# Varying a nanobody against a NUDIX hydrolase

The target was a NUDIX hydrolase from Actinomycetes: MDLLPFDEYVRSLNRKRMSAGVLFRDEADRVLFVEPSYKPHWDIPGGACEEGEPPWRTAAREVTEEVGIDRPLGNLLVIDYIPDDSRMPEGMAYVFDGGQVTEAEIKALTITDPEILSVELLPLDTAALRLKPILARRIAVALDAARAGELLICEDGRRVAQ

The starting nanobody, numbered sequentially rather than by an antibody scheme: EVQLVESGGGVVQPGGSLRLSCAASGFTLSQLDVSWVRQAPGKGPEWVSSIELDDGELLYADSVKGRFTISRDNSKNTLYLQMNSLRPEDTALYYCAKEGPDSLYRYDLSSQGTLVTVSS

The predicted pose of the binder on its target:
């Protein structure tokens, strides 16, 4: 086995996409969803990590941009490994705890991001028909993590054995 | 290289029709969620229509239901949008996009688009 020159070795390292989302919920465990302007599926507040941007900064930035909430995030709830499926490269999704919000707080928000049509608190089972299946599974695990005060590890939105 | 190339735009009168095409190269369209998105001058992007990967369901924005038809020709690796009964508010840059199965919130690739102008 030949050793690579350092610069060649660095370029040869595998990379993974990263995204970060935030779980906000009310006392009834309804979840805050956003309706994007540019696709049919709903999401939670969040997005892809930019170059040089760790997941906790991505989460905070996207929440401010999309829903205008400016407060510290809680603990990490979920790490979800997304396998390469020949359509998209492998990735990592992070879900942070946004804590509780009320219907009144959500109705008072001013949405300034033109890519966000609306925001809504919904029960997960009601919202699931509008979500990508992997996101619905990830949110279910994030709700469990929040209730238990734990960090849970997933693959493809499913808990791995621990 | 992965690319999406749109064509078929132009100027039409209200009530007219156009058919947009989006040819894919470097990947297979039938393996992805694929969409038409439009952007009118001075406005944000607006989703128009999609074909769902998981069940093949055809989805339409309320503003275009009954007027627009999305389709895909797998032998040509091409997505289509048949636009009938066009209105001035349909004037926009139209582009196609793909989305992977994950929860990322933006489409990963977009192209230059094809301009549709509906005017008298």

All structures and binding outcomes here were predicted by computer, not measured.

## 1. E52Y

The binder's E52, which hydrogen-bonded to target H41, became tyrosine. The variant scored below the starting design. Y52 kept that bond and lay against target P40 and H41, but binder S103 lost contact with target L135. The larger ring may have disturbed the fit elsewhere.

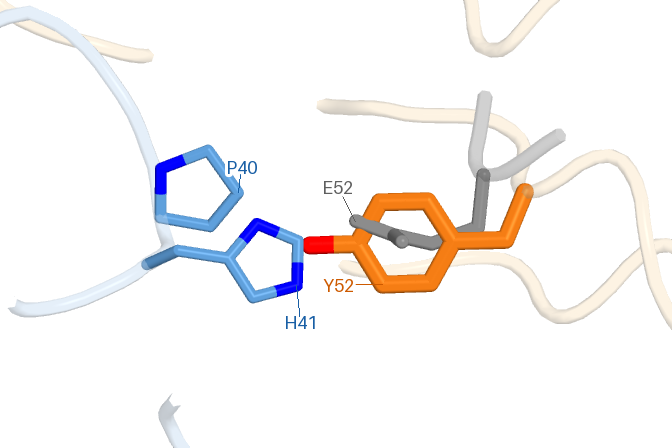
E52Y beside target P40 and H41, with the old side chain gray, the new one orange and target residues blue. Here and below, any dashes link polar atoms that lie close in one sampled model; the text counts only contacts that most of the models share.

## 2. Y107W

Tryptophan replaced the binder's Y107, which rested against target Y38 and K39. Predicted binding was reduced. The variant could not be placed reliably, so crowding by the bigger ring is only a guess.

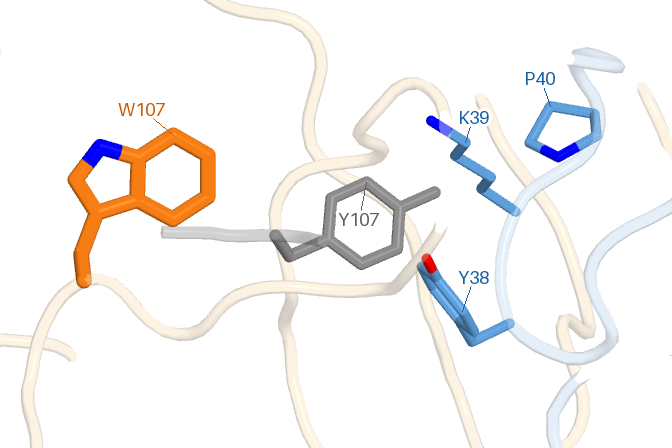
Y107W laid onto the earlier pose, near target Y38, K39 and P40.

## 3. L104Y

The binder's L104, in contact with target S19, became tyrosine. Predicted binding was essentially unchanged. The ring reached target S19, G21, D43, G46 and G47 and hydrogen-bonded to the I44 backbone. However, binder S103 left target L135 and binder Y107 left target Y38, perhaps cancelling the gain.

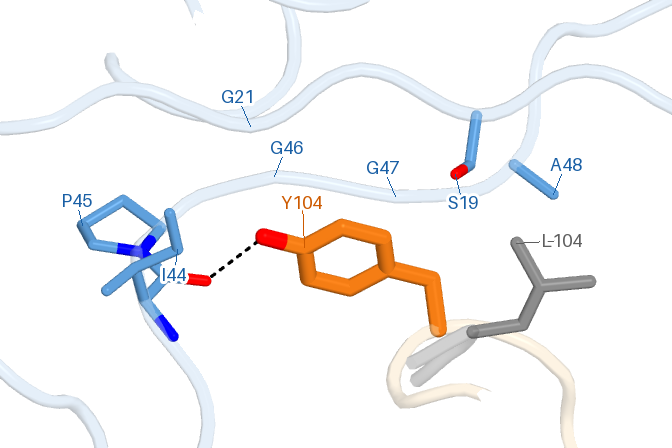
L104Y among target S19, G21, I44, G46 and G47.

## 4. Y105G

This change removed the ring of binder Y105, whose backbone hydrogen-bonded to target K39. It was predicted to be harmless. Glycine merely grazed K39, suggesting that neither the ring nor that bond contributed much in this design.

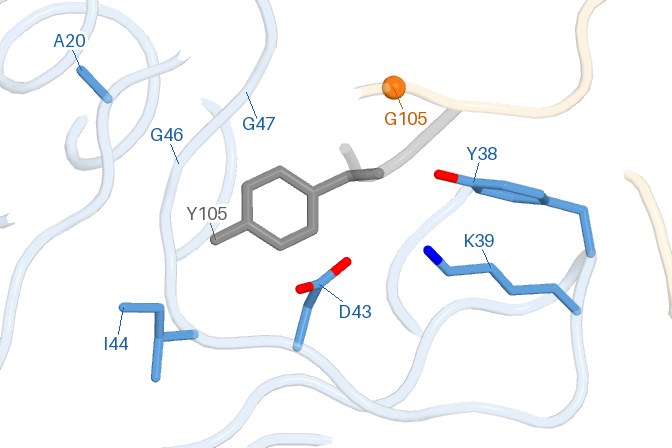
Y105G near target Y38, K39, D43 and I44.

## 5. L59M + L104Q

Binder L59 touched target P40, and binder L104 touched target S19. With methionine and glutamine in their places, the variant scored about level with the start. Those contacts survived, Q104 hydrogen-bonded to the target's G47 backbone, and binder Q31 bonded to target S86, while binder S103 lost target L135. New hydrogen bonds often do little more than repay the cost of shedding water, which may apply here.

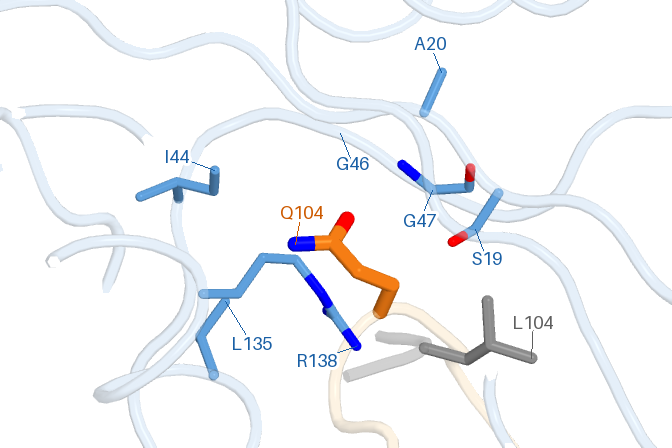
L104Q near target S19, G47 and L135.

## 6. L53Q + P101K

Binder L53, which just brushed target R87, became glutamine, and binder P101, which sat against target M88, became lysine. The pair was predicted to be neutral. Q53 found no stable partner. K101 met target D85, hydrogen-bonding through its own backbone, and formed a salt bridge with target D156. Binder Y107 lost target Y38, possibly offsetting these additions.

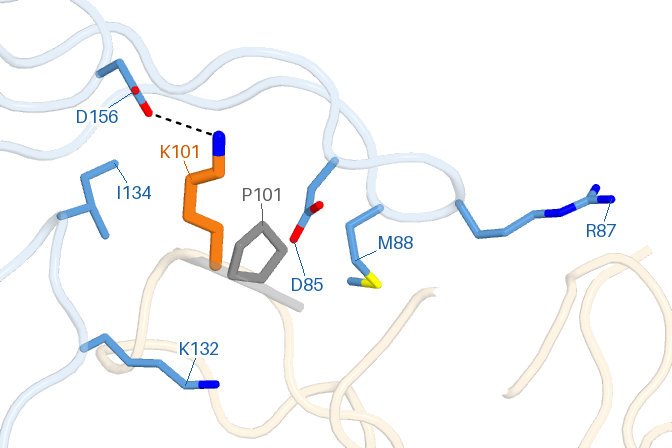
P101K with target D85, M88 and D156.

## 7. E99R

Arginine replaced the binder's E99, which formed salt bridges with target K39 and K132. This was predicted to destabilize the complex severely. No dependable pose emerged, but a positive charge between those lysines would probably turn attraction into repulsion.

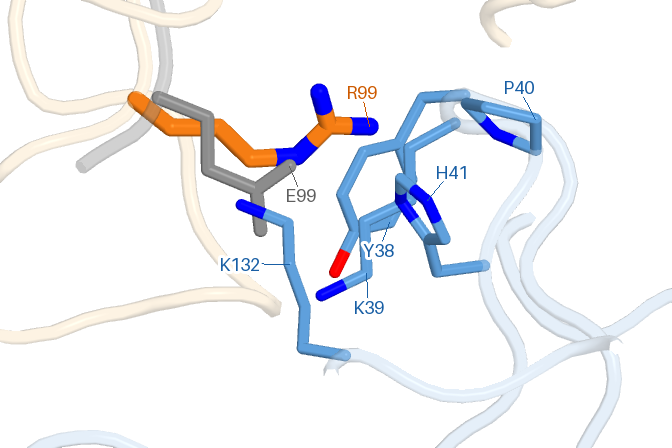
E99R laid onto the earlier pose, near target K39, H41 and K132.

## 8. D102K + L104V

Binder D102, which paired with target R17 and touched I82, became lysine, while binder L104, against target S19, became valine. The variant scored far below the start, and its pose was uncertain. Reversing the charge beside R17 is the likelier cause, although neither change was tested alone.

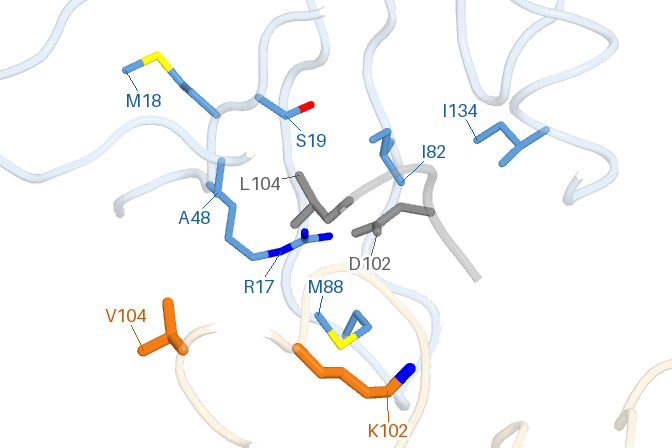
D102K + L104V laid onto the earlier pose, near target R17, S19 and I82.

## 9. R106Y

The binder's R106 lay against target Y38 and formed a salt bridge with E115. Changing it to tyrosine left predicted binding about the same. Y106 met target M88 instead, and binder Y105 settled against target K39. Binder E99 lost its salt bridge to target K132, and binder S103 and L104 lost target L135 and S19, respectively. The arginine seemed dispensable, though the contacts do not explain why these losses cost so little.

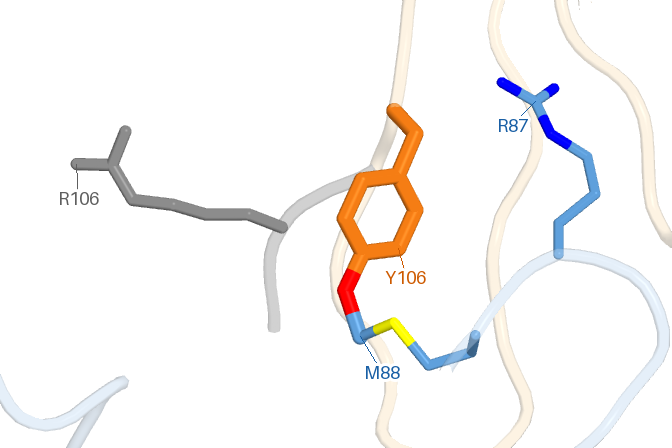
R106Y near target R87 and M88, with the old binder laid onto the new pose.

## 10. L104M

Still on the starting design, binder L104, against target S19, became methionine. Predicted binding improved, and this variant became the working design. M104 still touched S19, while binder R106 lost its salt bridge to target E115. The contacts offer no clear explanation, though a flexible, unbranched side chain may fit this spot more easily.

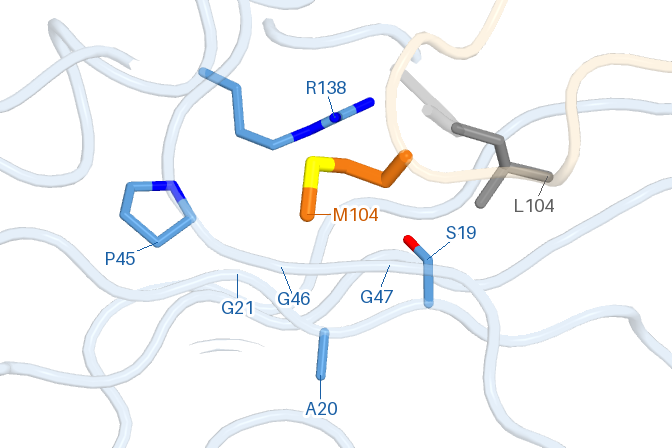
L104M near target S19, A20, G21 and G47.

## 11. Q31E + R106A

Binder Q31, which rested on target R87, became glutamate, and binder R106, now only skimming target A48, became alanine. The pair scored far above the working design and was carried forward.

E31 stayed against R87, which binder P101 now also touched, and A106 lay at the fringe of target R17 and M88. An acid should suit R87, and trimming the arginine may have let the binder's loop settle. Either change, or both, could be responsible.

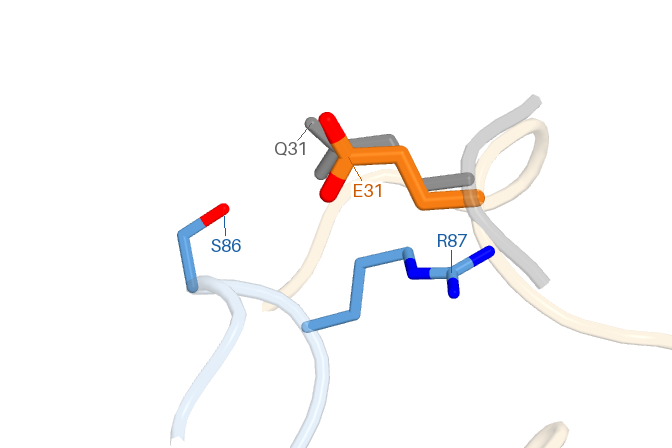
Q31E beside target S86 and R87.

## 12. E99Q + Y105A

Binder E99 bridged target K39 and K132. By now, binder Y105 nestled among target S19, D43, G46, G47 and A48 and hydrogen-bonded to the I44 backbone. Replacing them with glutamine and alanine greatly reduced predicted binding. No trustworthy pose resulted, and the loss of the charge cannot be separated from the loss of the ring.

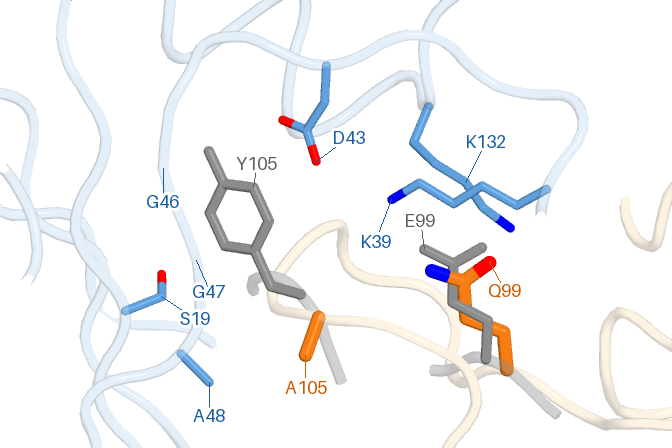
E99Q + Y105A with target S19, K39, D43, G47 and K132.

## 13. Y107F

Binder Y107 touched target Y38 and hydrogen-bonded to its backbone. Changing it to phenylalanine was predicted to be helpful, and the change joined the working design. F107 lay against target Y38 and K39. Without a hydroxyl to satisfy, the ring may have been freer to fit along the lysine's hydrocarbon stem.

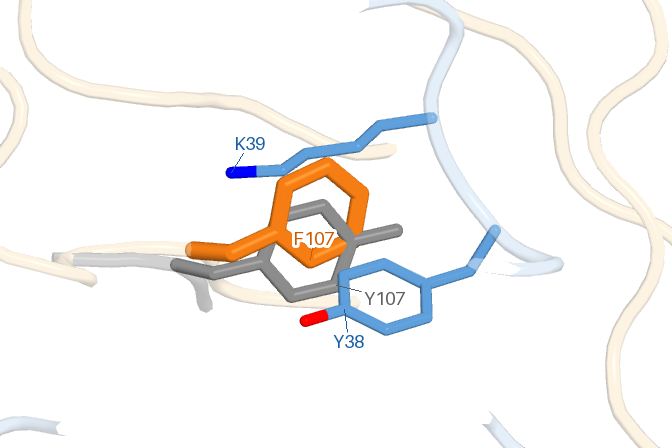
Y107F beside target Y38 and K39.

## 14. Y105G

Glycine again replaced binder Y105, which now contacted target S19, D43, G46 and G47 and bonded to the I44 backbone. The variant scored far below the working design. G105 made only glancing contact with target A48.

The same change had been harmless in trial 4. The ring had since gained a snug site, which probably made it costly to remove. A position's tolerance can depend on the changes made around it.

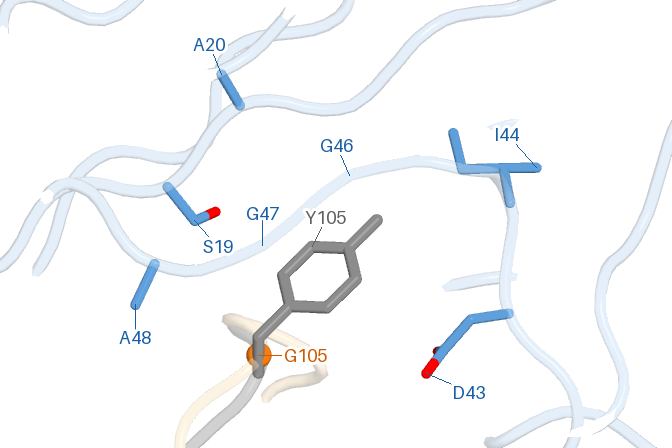
Y105G among target S19, D43, I44, G46 and G47.

## 15. P101E

The binder's P101, lightly touching target D85, R87, M88, K132 and I134, became glutamate. This was predicted to be very harmful, even though E101 formed a salt bridge with K132. The contacts do not explain the drop. Lysine had been tolerated in trial 6, alongside L53Q, so the acid may have been repelled by D85, or proline's rigidity may have mattered more in this later design.

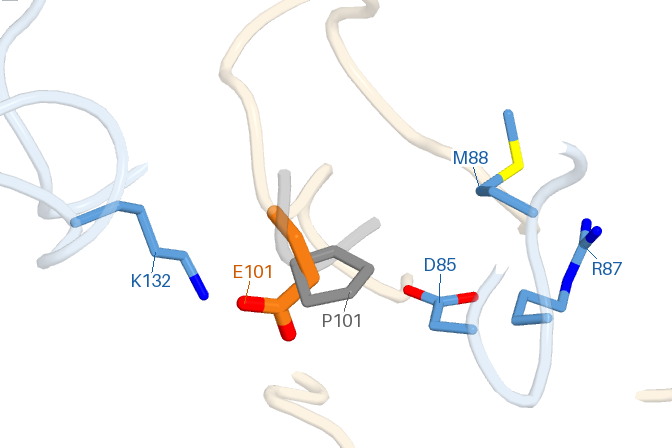
P101E near target D85, R87, M88 and K132.

## 16. S103Y + M104S

Binder S103 touched target L135, and its backbone bonded to target R138. Binder M104 by now lay among target R17, M18, S19, I82, G91, M92 and A93. With tyrosine and serine in their places, predicted binding fell sharply.

The pose shifted. Y103 reached target S19 to G21, D43, I44, G46 and L135, while S104 had no lasting contact. Binder L32 replaced E31 against target R87, and binder D102 gained a salt bridge to R138, but binder V37 and P45 lost target Y38 and E115, respectively. Emptying the methionine's site, crowding that of binder Y105, or both may have been to blame.

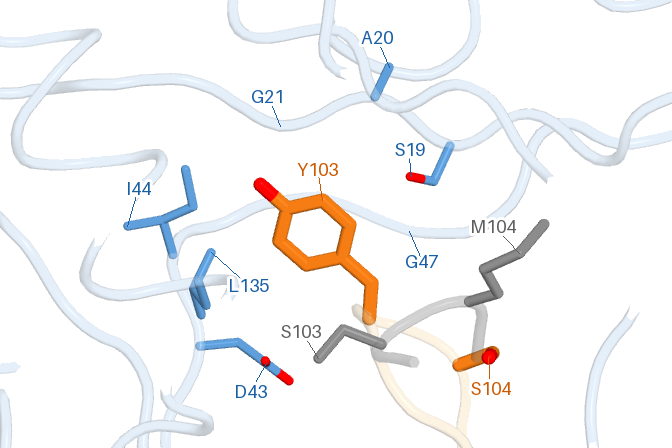
S103Y + M104S near target S19, D43, I44 and L135, with the old binder laid onto the new pose.

## 17. F107E

Glutamate replaced the binder's F107, which rested against target Y38 and K39. The change was predicted to destabilize the complex greatly. E107 kept those contacts and formed a salt bridge with K39, and binder E99 gained a hydrogen bond to target H41. But the new acid sat close to target D43, and binder V37 lost target Y38. Repulsion and the missing ring probably outweighed the new bonds.

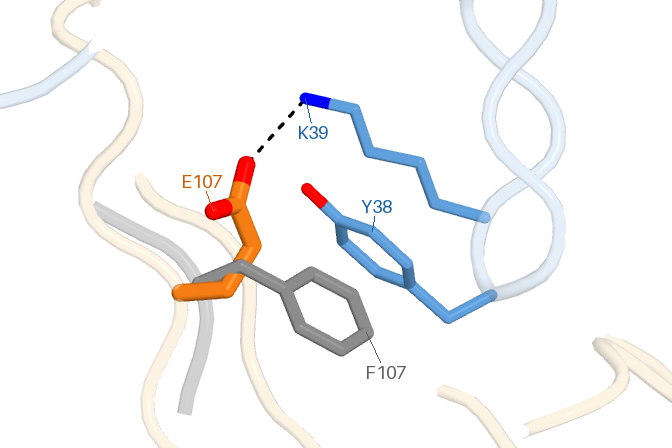
F107E beside target Y38 and K39.

## What this target wants from a binder

The best design carried Q31E + M104 from the L104M change, along with R106A + Y107F. It scored far above the start, and its interface was predicted with confidence.

Its sequence: EVQLVESGGGVVQPGGSLRLSCAASGFTLSELDVSWVRQAPGKGPEWVSSIELDDGELLYADSVKGRFTISRDNSKNTLYLQMNSLRPEDTALYYCAKEGPDSMYAFDLSSQGTLVTVSS

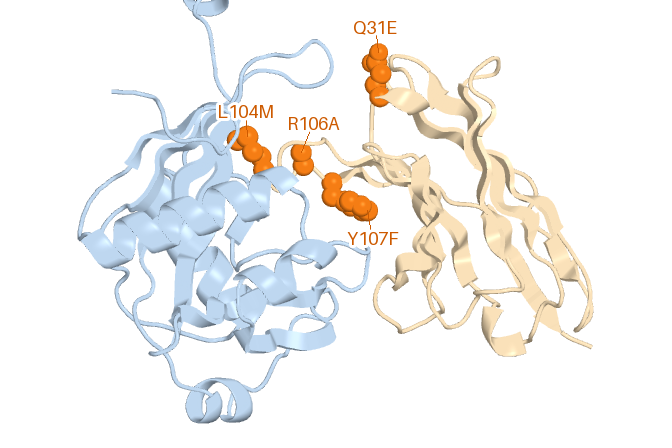
The final complex, with the target pale blue, the binder pale orange and side chains that differ from the start as orange spheres.

The predictions favor acids facing the target's basic residues: binder E99 between target K39 and K132, and probably binder D102 at target R17 and binder E31 at target R87. They also favor methionine at binder position 104 against the target's strands, tyrosine at 105 by target D43 to G47, and phenylalanine at 107 against target Y38 and K39. Proline at 101, serine at 103 and alanine at 106 complete that loop, though the evidence for the last two came from paired changes.

Outside the loop, binder P45 and W47 held the target's S37 to P40 stretch through backbone hydrogen bonds and close packing, and binder D33 paired with target K132. These were never varied. Binder E52, bonded to target H41, was preferred over tyrosine.

The predictions argue against a positive charge at binder position 99 and probably 102, glutamate at 101 or 107, tryptophan at 107, and removing the Y105 ring once it is seated. They also caution against judging a change by its new contacts, since even an added salt bridge could accompany a large loss in predicted binding.